# Reviewing an antibody Fv against a universal stress protein

The target is a universal stress protein from Methanobacteriales, possibly a single domain of it.

Target sequence: MILYKKILLPTDGSEYSEKAGEYAIWIADKSLSQIIVLNVVDTSYLRSLPQRDLELSLENEFQEEGNAAVQKFSQTLEKSQCEGKCSIPMVSMIKKGKPAQEIVKTIEEEGIDLVVIGASGKHGFNRLYPGSVTESVVRLASCPVLVVK

Starting Fv: VH: DVQLQESGPSLVKPSQTLSLTCSVTGDSVTSRLWSWIRKFPGNRLEYMGYVASSGNTYYNPSLKSRISITRDTSKNQYYLDLNSVTTEDTATYYCANLLGRYWGQGTLVTVSA VL: DIVLTQSPATLSVTPGNSVSLSCRASQSVSKNLHWYQQKSHESPRLLIKYATTLVSGIPSRFSGSGSGTDFTLSINSVETEDFGMYFCQQFSSFPLTFGGGTKLEIK

The two are predicted to dock like this:
Amino acid sequence: MILYKKILLPTDGSEYSEKAGEYAIWIADKSLSQIIVLNVVDTSYLRSLPQRDLELSLENEFQEEGNAAVQKFSQTLEKSQCEGKCSIPMVSMIKKGKPAQEIVKTIEEEGIDLVVIGASGKHGFNRLYPGSVTESVVRLASCPVLVVK
Amino acid sequence: DVQLQESGPSLVKPSQTLSLTCSVTGDSVTSRLWSWIRKFPGNRLEYMGYVASSGNTYYNPSLKSRISITRDTSKNQYYLDLNSVTTEDTATYYCANLLGRYWGQGTLVTVSA
Amino acid sequence: DIVLTQSPATLSVTPGNSVSLSCRASQSVSKNLHWYQQKSHESPRLLIKYATTLVSGIPSRFSGSGSGTDFTLSINSVETEDFGMYFCQQFSSFPLTFGGGTKLEIK
């Protein structure tokens, strides 16, 4: 029997990524997997800022949002454990860079054997199409990807 | 919950200094860039300046010789001083974090003899 | 100084219809642009940050698009609570500047 050992859950705190988190929890419970929850701080927002103090302040706000996103999933996981589900190991990570690139890099660095990702994020251009990050991850990932709509 | 509250006089005479206080609760006055913004009659908004987490300040050049923004970390407050006011400084004054998530309720300041 | 030109100055709409508000910058601001709503006797409320990112707690009928010099705020199916002033604000170059605003009013 092949079981997933490490599941990567990219999150931006949106309802889409939280729904993906529910699926990740269910799969981890069945496979006795570890979940790595990842937020990527998109550094493209920092490139054209006029002052270093503004750049640092914005970086801190992005880190706060990233921390909140991973904490939101942690709370969802805790609720699942209180409902009698298996204790699921969780590691949280915050990385800086382009989201799709950092997600793919994390797959290789952490030995991820399943990615569970929301079809869209908080940038939500069109619900009929996967977000550009999700589409890139599906194309570039070296492991199975479960896209949750 | 981050909350901001302006306080200070509602009437200032020409040539005097307008002094306002912003009280910050739910966050440290040293953790963000904190701004002053004013809205003139006629709905024009002007960004006046900010104090950064480092303590550095940035002022709109149109105000640079008249404006001072300071903070007091023990009171968790930051301040606006605008010198040599004229009737053209009549506006609603807001404190806000620079990135615009949190705003005070605003205080109308009238400059009149 | 970067001038933000908002158009139209006033937009009359029947509730339930969709609208688009324009903000044009005099030079590129990349994605360093925010959208605010301000109703009478209230403080500005941040709707969209970084041109396209919907702020937490803002209804999904609001969306932002654009980069560089041309930006749009869209409201799908306008509700009566949406009437008021809308401002864009750039933070790409000092001094930070606001647009002149668009008044959204009931038709």
């Amino acid at each position: 029997m092949i079981l997933y050992k490490k599941i990567l859950l990219p999150t931006d705190g949106s309802e889409y990524s939280e729904k993906a988190g529910e699926y990740a929890i269910w799969i981890a419970d069945k496979s006795l997997s570890q979940i790595i929850v990842l937020n990527v701080v998109d550094t493209s927002y920092l490139r054209s800022l006029p002052q270093r103090d503004l750049e640092l302040s914005l970086e801190n706000e992005f880190q706060e949002e990233g921390n909140a996103a991973v904490q939101k999933f942690s709370q969802t996981l805790e609720k699942s454990q209180c409902e009698g589900k298996c204790s699921i190991p969780m590691v949280s990570m915050i990385k800086k860079g382009k989201p799709a690139q950092e997600i793919v890099k994390t797959i290789e660095e952490e030995g991820i054997d399943l990615v569970v990702i929301g079809a869209s994020g908080k940038h939500g251009f069109n619900r009929l199409y996967p977000g550009s990050v999700t589409e890139s991850v599906v194309r570039l990932a070296s492991c199975p990807v479960l896209v949750v709509k | 919950d981050v909350q901001l509250q302006e306080s200070g006089p509602s009437l200032v005479k020409p040539s005097q200094t307008l002094s306002l206080t912003c009280s910050v609760t739910g966050d440290s006055v040293t953790s963000r860039l904190w701004s002053w913004i004013r809205k003139f009659p006629g709905n024009r908004l002007e960004y006046m300046g900010y104090v950064a987490s480092s303590g550095n300040t940035y002022y709109n050049p149109s105000l640079k010789s008249r404006i001072s923004i300071t903070r007091d970390t023990s009171k968790n407050q930051y301040y606006l001083d605008l010198n040599s006011v004229t009737t053209e400084d009549t506006a609603t004054y807001y404190c806000a974090n620079l990135l615009g998530r949190y705003w005070g309720q605003g205080t109308l300041v009238t400059v009149s003899a | 100084d970067i001038v933000l030109t908002q158009s139209p100055a006033t937009l009359s709409v029947t509730p339930g219809n969709s609208v688009s508000l324009s903000c044009r910058a005099s030079q590129s601001v990349s994605k360093n642009l925010h959208w605010y709503q301000q109703k009478s006797h209230e403080s500005p409320r941040l709707l969209i940050k970084y041109a396209t990112t919907l702020v937490s707690g803002i209804p999904s009928r609001f969306s932002g698009s654009g980069s560089g010099t041309d930006f749009t705020l869209s409201i799908n199916s306008v509700e009566t609570e949406d009437f008021g002033m809308y401002f864009c604000q750039q933070f790409s170059s000092f001094p930070l500047t606001f647009g002149g605003g668009t008044k959204l009013e009931i038709k």

The site runs from Y45 to E65, mostly helix with a loop from R47 to Q51, and includes K122 and H123 on another loop. Initially, VH meets the region around D53 and E61, while VL faces Y45, L49, L58 and F62.

Numbering is sequential along each chain. Binder residues carry VH or VL; all others belong to the target. Every structure and change in binding here is computed, not measured.

## 1. VH S53->P

The VH S53->P variant is predicted to bind more avidly than the starting Fv, and becomes the working design. Neither side chain holds a steady target contact, so contacts do not explain the gain. Proline may stiffen CDR-H2 among the residues that engage D53.

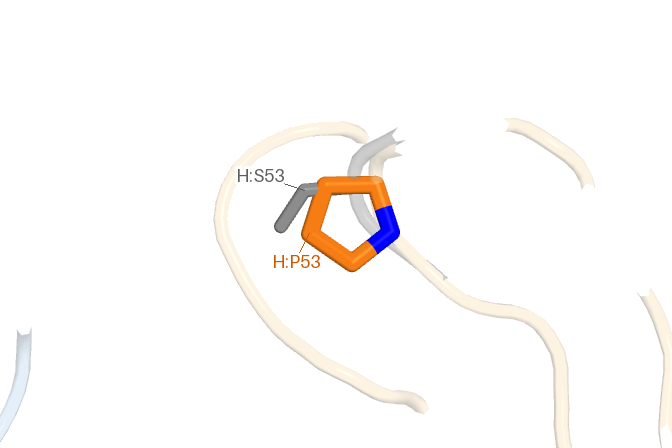
VH S53->P has no target residue near enough to draw; close-ups show old side chains gray, new ones orange and target residues blue. Dashes in these pictures mark polar contacts in a single prediction; the discussion ignores those that don't recur across predictions.

## 2. VL V55->Q

According to the prediction, VL V55->Q makes the binder no better or worse at holding the target, and is dropped. This CDR-L2 position stays out of contact, although VL T52 gains a backbone hydrogen bond with G124.

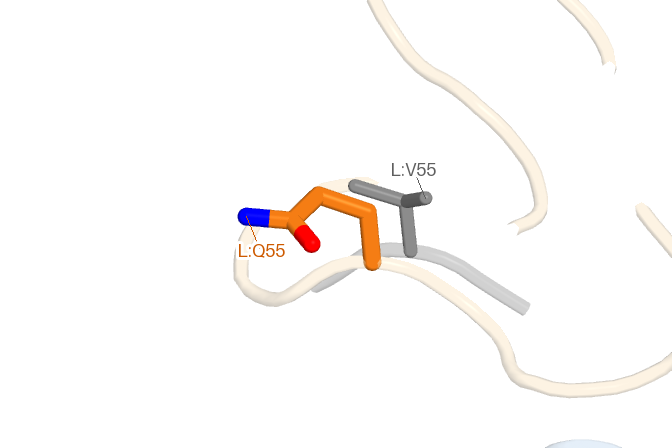
VL V55->Q, with no target residue in drawing range.

## 3. VL T53->L

The VL T53->L mutant looks like an improvement in the model, and is kept. This CDR-L2 position trades a hydrogen bond to H123 for packing against Y45. Covering an aromatic ring with leucine is plausibly worth more than a polar bond that competes with water.

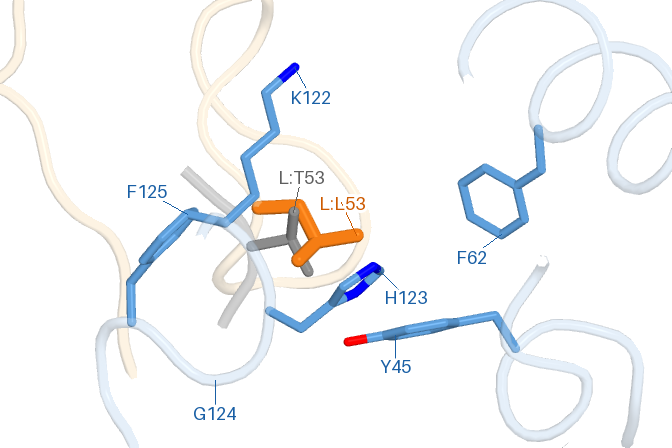
VL T53->L near Y45, F62, K122 and H123.

## 4. VL V55->Q with VL L53 present

The VL V55->Q variant is expected to bind about as well as the working design, and is again left out. Glutamine now grazes E65, where valine makes no lasting contact, but apparently adds little.

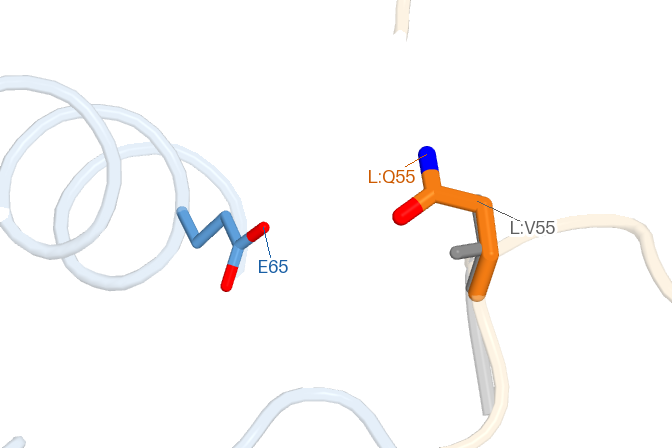
VL V55->Q beside E65.

## 5. VH R32->Y

VH R32->Y is predicted to make the binder worse at holding the target, so arginine stays. In CDR-H1, it forms salt bridges with E61 and E64. Tyrosine lies against both and hydrogen-bonds to E64, but cannot offset their charge, which probably matters. VH Y58 also loses its bond to D53.

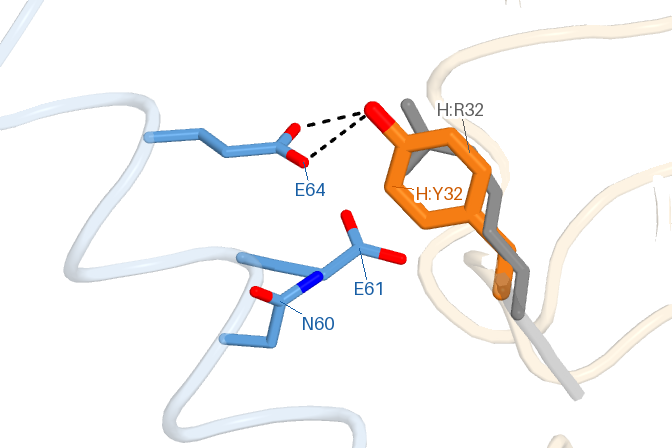
VH R32->Y with N60, E61 and E64.

## 6. VL S92->Y

The VL S92->Y mutant looks like a large step backward in the prediction, and is discarded. The CDR-L3 serine brushes S48 and P50; tyrosine only skims P50. Meanwhile VH L33 leaves L54 and VH Y50 leaves Q51, suggesting that the bulky ring disturbs the fit across the interface.

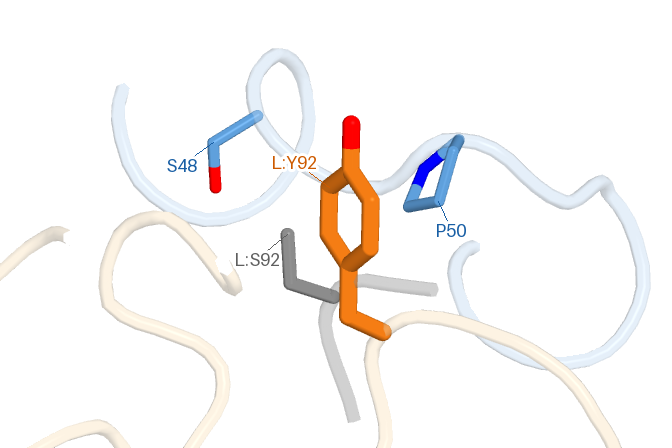
VL S92->Y next to S48 and P50.

## 7. VL K31->S

The VL K31->S variant is expected to bind about as avidly as the working design, and is not retained. The CDR-L1 lysine by now only brushes Y45, so serine gives up little by losing touch. VL T52 picks up a hydrogen bond to H123.

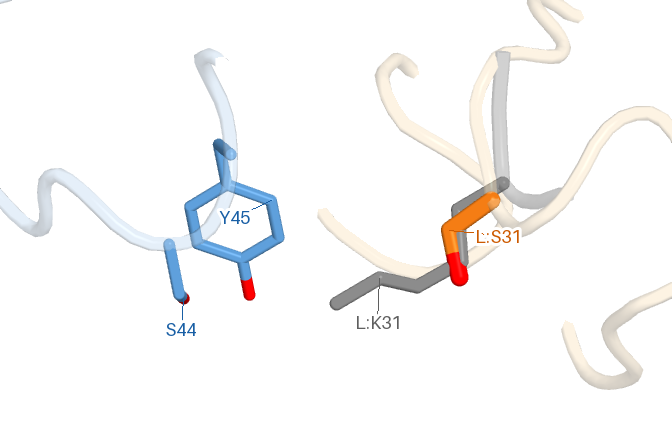
VL K31->S near S44 and Y45.

## 8. VH A52->Q

According to the prediction, VH A52->Q makes the binder far worse at holding the target, so alanine stays. Both residues rest against D53 from CDR-H2, and glutamine adds a hydrogen bond. However, VH S54 loses its own bond to D53, and packing on Q51 and L54 is disrupted. The longer side chain probably crowds its neighbours.

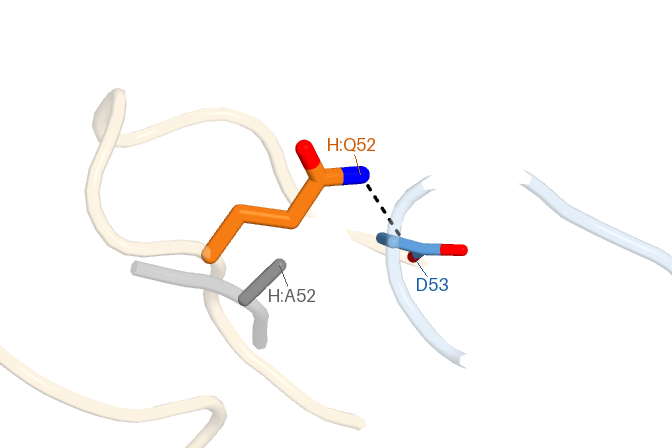
VH A52->Q against D53.

## 9. VH S31->R, VH L33->T, VH R101->K and VL Y50->F

This combined mutant looks like an improvement in the model, and all four edits enter the working design. In CDR-H1, VH R31 forms a salt bridge with E64 where serine had no contact. VH T33 hydrogen-bonds to S57, replacing leucine's packing on L54 and S57, and VH Y50 now covers L54.

In CDR-L2, VL F50 keeps Y45 and L58 and adds F62, a hydrophobic patch that should suit a ring without a hydroxyl. VH position 101, in CDR-H3, stays out of contact. No single edit can be credited with the gain.

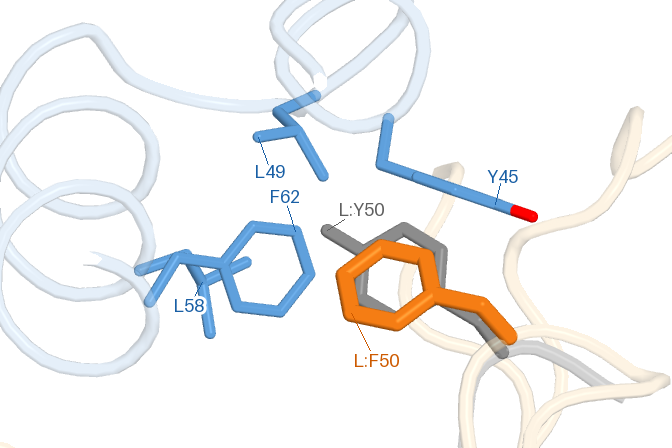
VL Y50->F among Y45, L49, L58 and F62.

## 10. VL S30->G

The VL S30->G variant is predicted to bind about as well as the working design, which keeps serine. Neither residue engages the target from this CDR-L1 position, consistent with the neutral result.

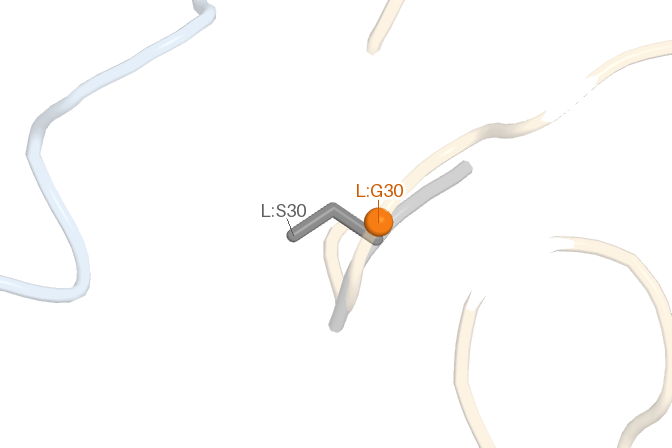
VL S30->G, with no target residue close enough to show.

## 11. VL F91->I

By the prediction, VL F91->I leaves the binder no better or worse at holding the target, and is not adopted. The CDR-L3 phenylalanine sits against L49 and L58, while isoleucine reaches only L49. A sizeable aliphatic group seems sufficient here.

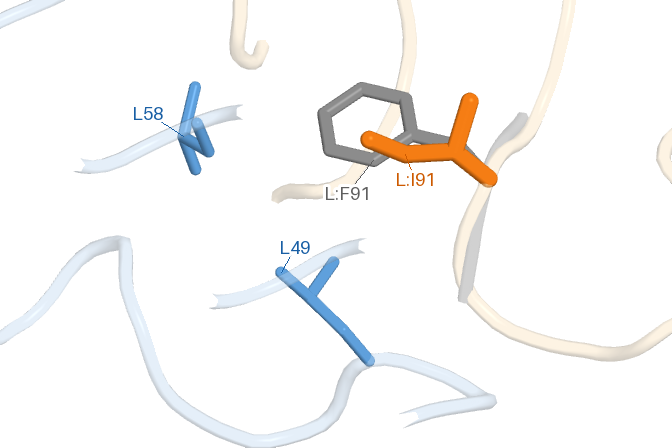
VL F91->I with L49 and L58.

## 12. VH R32->Y, VH Y58->G, VL F50->N and VL F91->V

Honestly, this mutant looks like a large step backward in the model, and none of its edits is kept. VH Y32 forfeits the salt bridges to E61 and E64, and VH G58 abandons Q51 and D53. VL N50 retains Y45 but loses L58 and F62, while VL V91 hardly reaches L49. Both charge pairing and hydrophobic cover erode. Only VH R32->Y has been tried alone, so the others' shares are unknown.

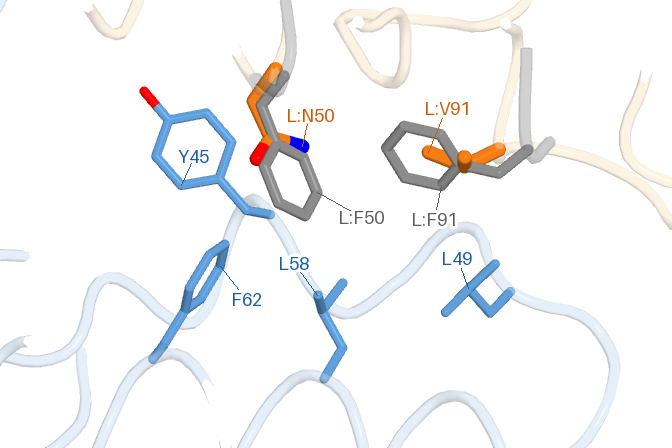
VL F50->N and VL F91->V facing Y45, L49, L58 and F62.

## 13. VH Y50->H

The VH Y50->H variant is predicted to bind less avidly than the working design, and is set aside. The CDR-H2 tyrosine hydrogen-bonds to Q51 and packs against Q51 and L54. Histidine, shorter and more polar, just grazes Q51. VH Y58 also loses Q51 and D53, hinting that the tyrosines support each other.

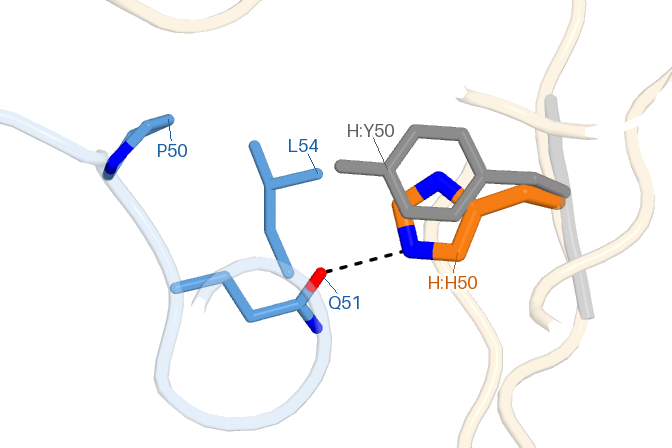
VH Y50->H near P50, Q51 and L54.

## 14. VH T33->N

According to the prediction, VH T33->N makes the binder much worse at holding the target, so threonine stays. Asparagine preserves the hydrogen bond to S57, but VH Y50 loses its packing on Q51 and L54, and VH N97 its bond to E61. Threonine's compact, partly nonpolar shape may seat these neighbours better.

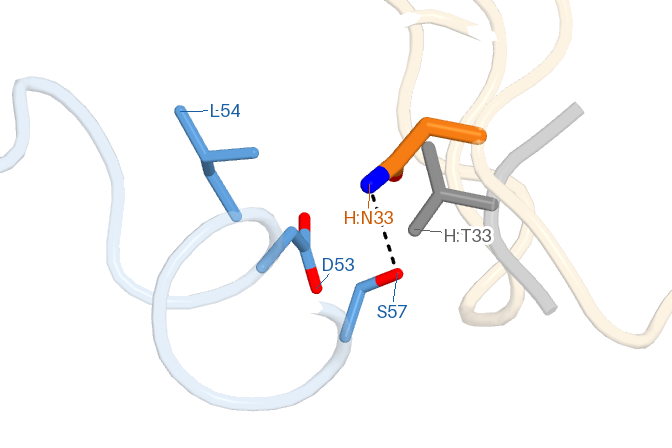
VH T33->N with D53, L54 and S57.

## 15. VL L53->F

The VL L53->F mutant looks like a step backward in the prediction, and leucine remains. Phenylalanine keeps leucine's current contacts with Y45 and H123 and adds K122, but VL F50 comes off L58. Since leucine outperforms both threonine and phenylalanine, the position seems to want moderate hydrophobic bulk.

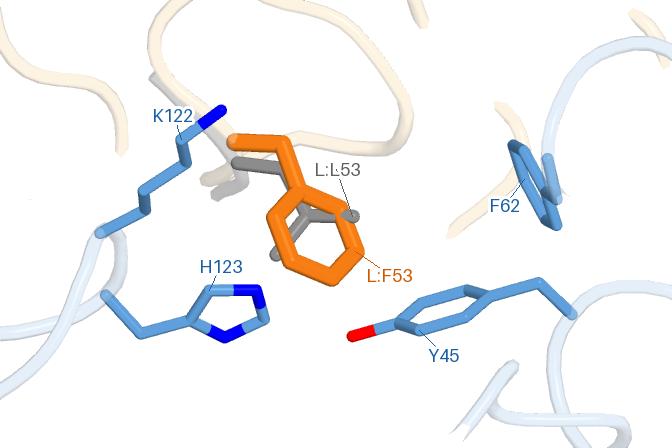
VL L53->F among Y45, F62, K122 and H123.

## 16. VH Y58->N

The VH Y58->N variant is predicted to bind less avidly than the working design, and is dropped. The CDR-H2 tyrosine lies across Q51 and D53 and hydrogen-bonds to D53. Asparagine offers only a bond to Q51, and VH Y50 loses its packing there too. A small amide apparently cannot replace the ring's surface and reach.

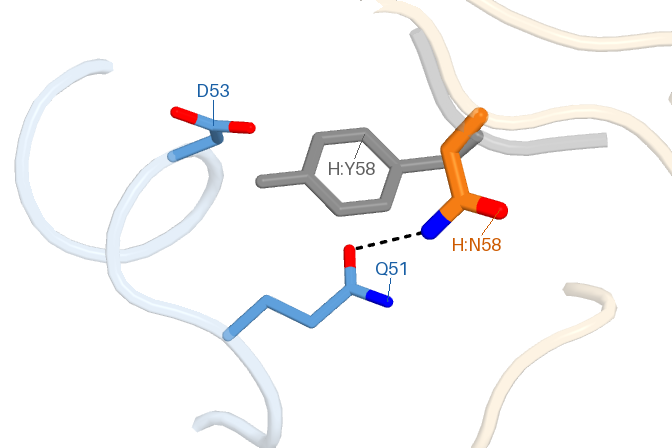
VH Y58->N beside Q51 and D53.

## 17. VH R31->N, VH Y50->Q, VH S54->Y and VL K49->D

Together, these edits are predicted to make the binder far worse at holding the target, and are discarded. VH N31 swaps the E64 salt bridge for packing and a backbone hydrogen bond with N60. VH Q50 leaves Q51 and L54 to bond with S57, and VH Y54 loses serine's bond to D53. In the framework, VL D49 pairs with R127 instead of E65.

The Fv shifts on the target, and VH A52 and VH N56 also lose D53. The new contacts seem not to compensate, though no edit can be singled out.

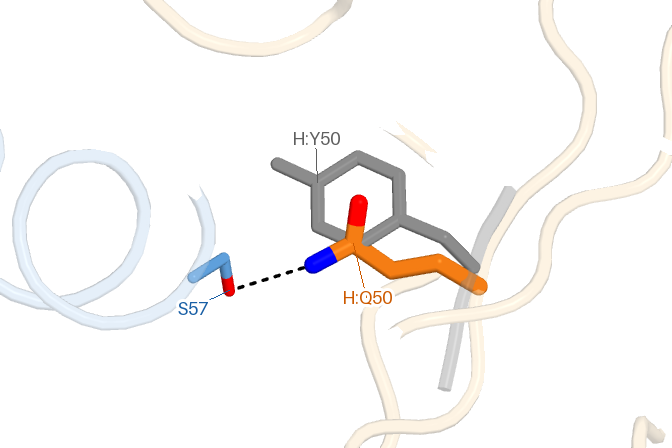
VH Y50->Q near S57, with the old binder overlaid on the new pose.

## What this target wants

The best design is mutant 9, carrying VH S31->R, VH L33->T, VH S53->P, VH R101->K, VL Y50->F and VL T53->L. It is predicted to bind far better than the starting Fv, with a confidently modelled interface.

Final Fv: VH: DVQLQESGPSLVKPSQTLSLTCSVTGDSVTRRTWSWIRKFPGNRLEYMGYVAPSGNTYYNPSLKSRISITRDTSKNQYYLDLNSVTTEDTATYYCANLLGKYWGQGTLVTVSA VL: DIVLTQSPATLSVTPGNSVSLSCRASQSVSKNLHWYQQKSHESPRLLIKFATLLVSGIPSRFSGSGSGTDFTLSINSVETEDFGMYFCQQFSSFPLTFGGGTKLEIK

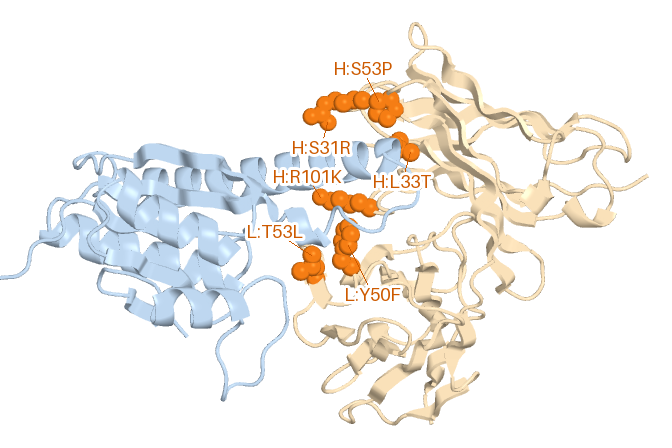
The final complex, with the target pale blue, the binder pale orange and changed side chains as orange spheres.

The predictions favor positive charge facing the helix's glutamates: VH R32 at E61 and E64, accompanied by VH R31 at E64 and VL K49 at E65. Only VH R32 is tested alone. Around Q51, D53 and L54, they favor tyrosines at VH 50 and 58, a small VH A52, and hydrogen bonds to D53 from VH S54 and VH N56. Threonine at VH 33 suits S57, and proline at VH 53 helps without a direct contact.

Over Y45, L49, L58 and F62, they favor hydrophobic cover: phenylalanine at VL 50, leucine at VL 53, and phenylalanine or isoleucine at VL 91, joined by VH L98.

They argue against extra bulk at VH 52 and VL 92, phenylalanine at VL 53, asparagine at VH 33, and smaller polar replacements for the VH tyrosines. An edit that keeps or adds a contact can still fare worse when its neighbours lose theirs.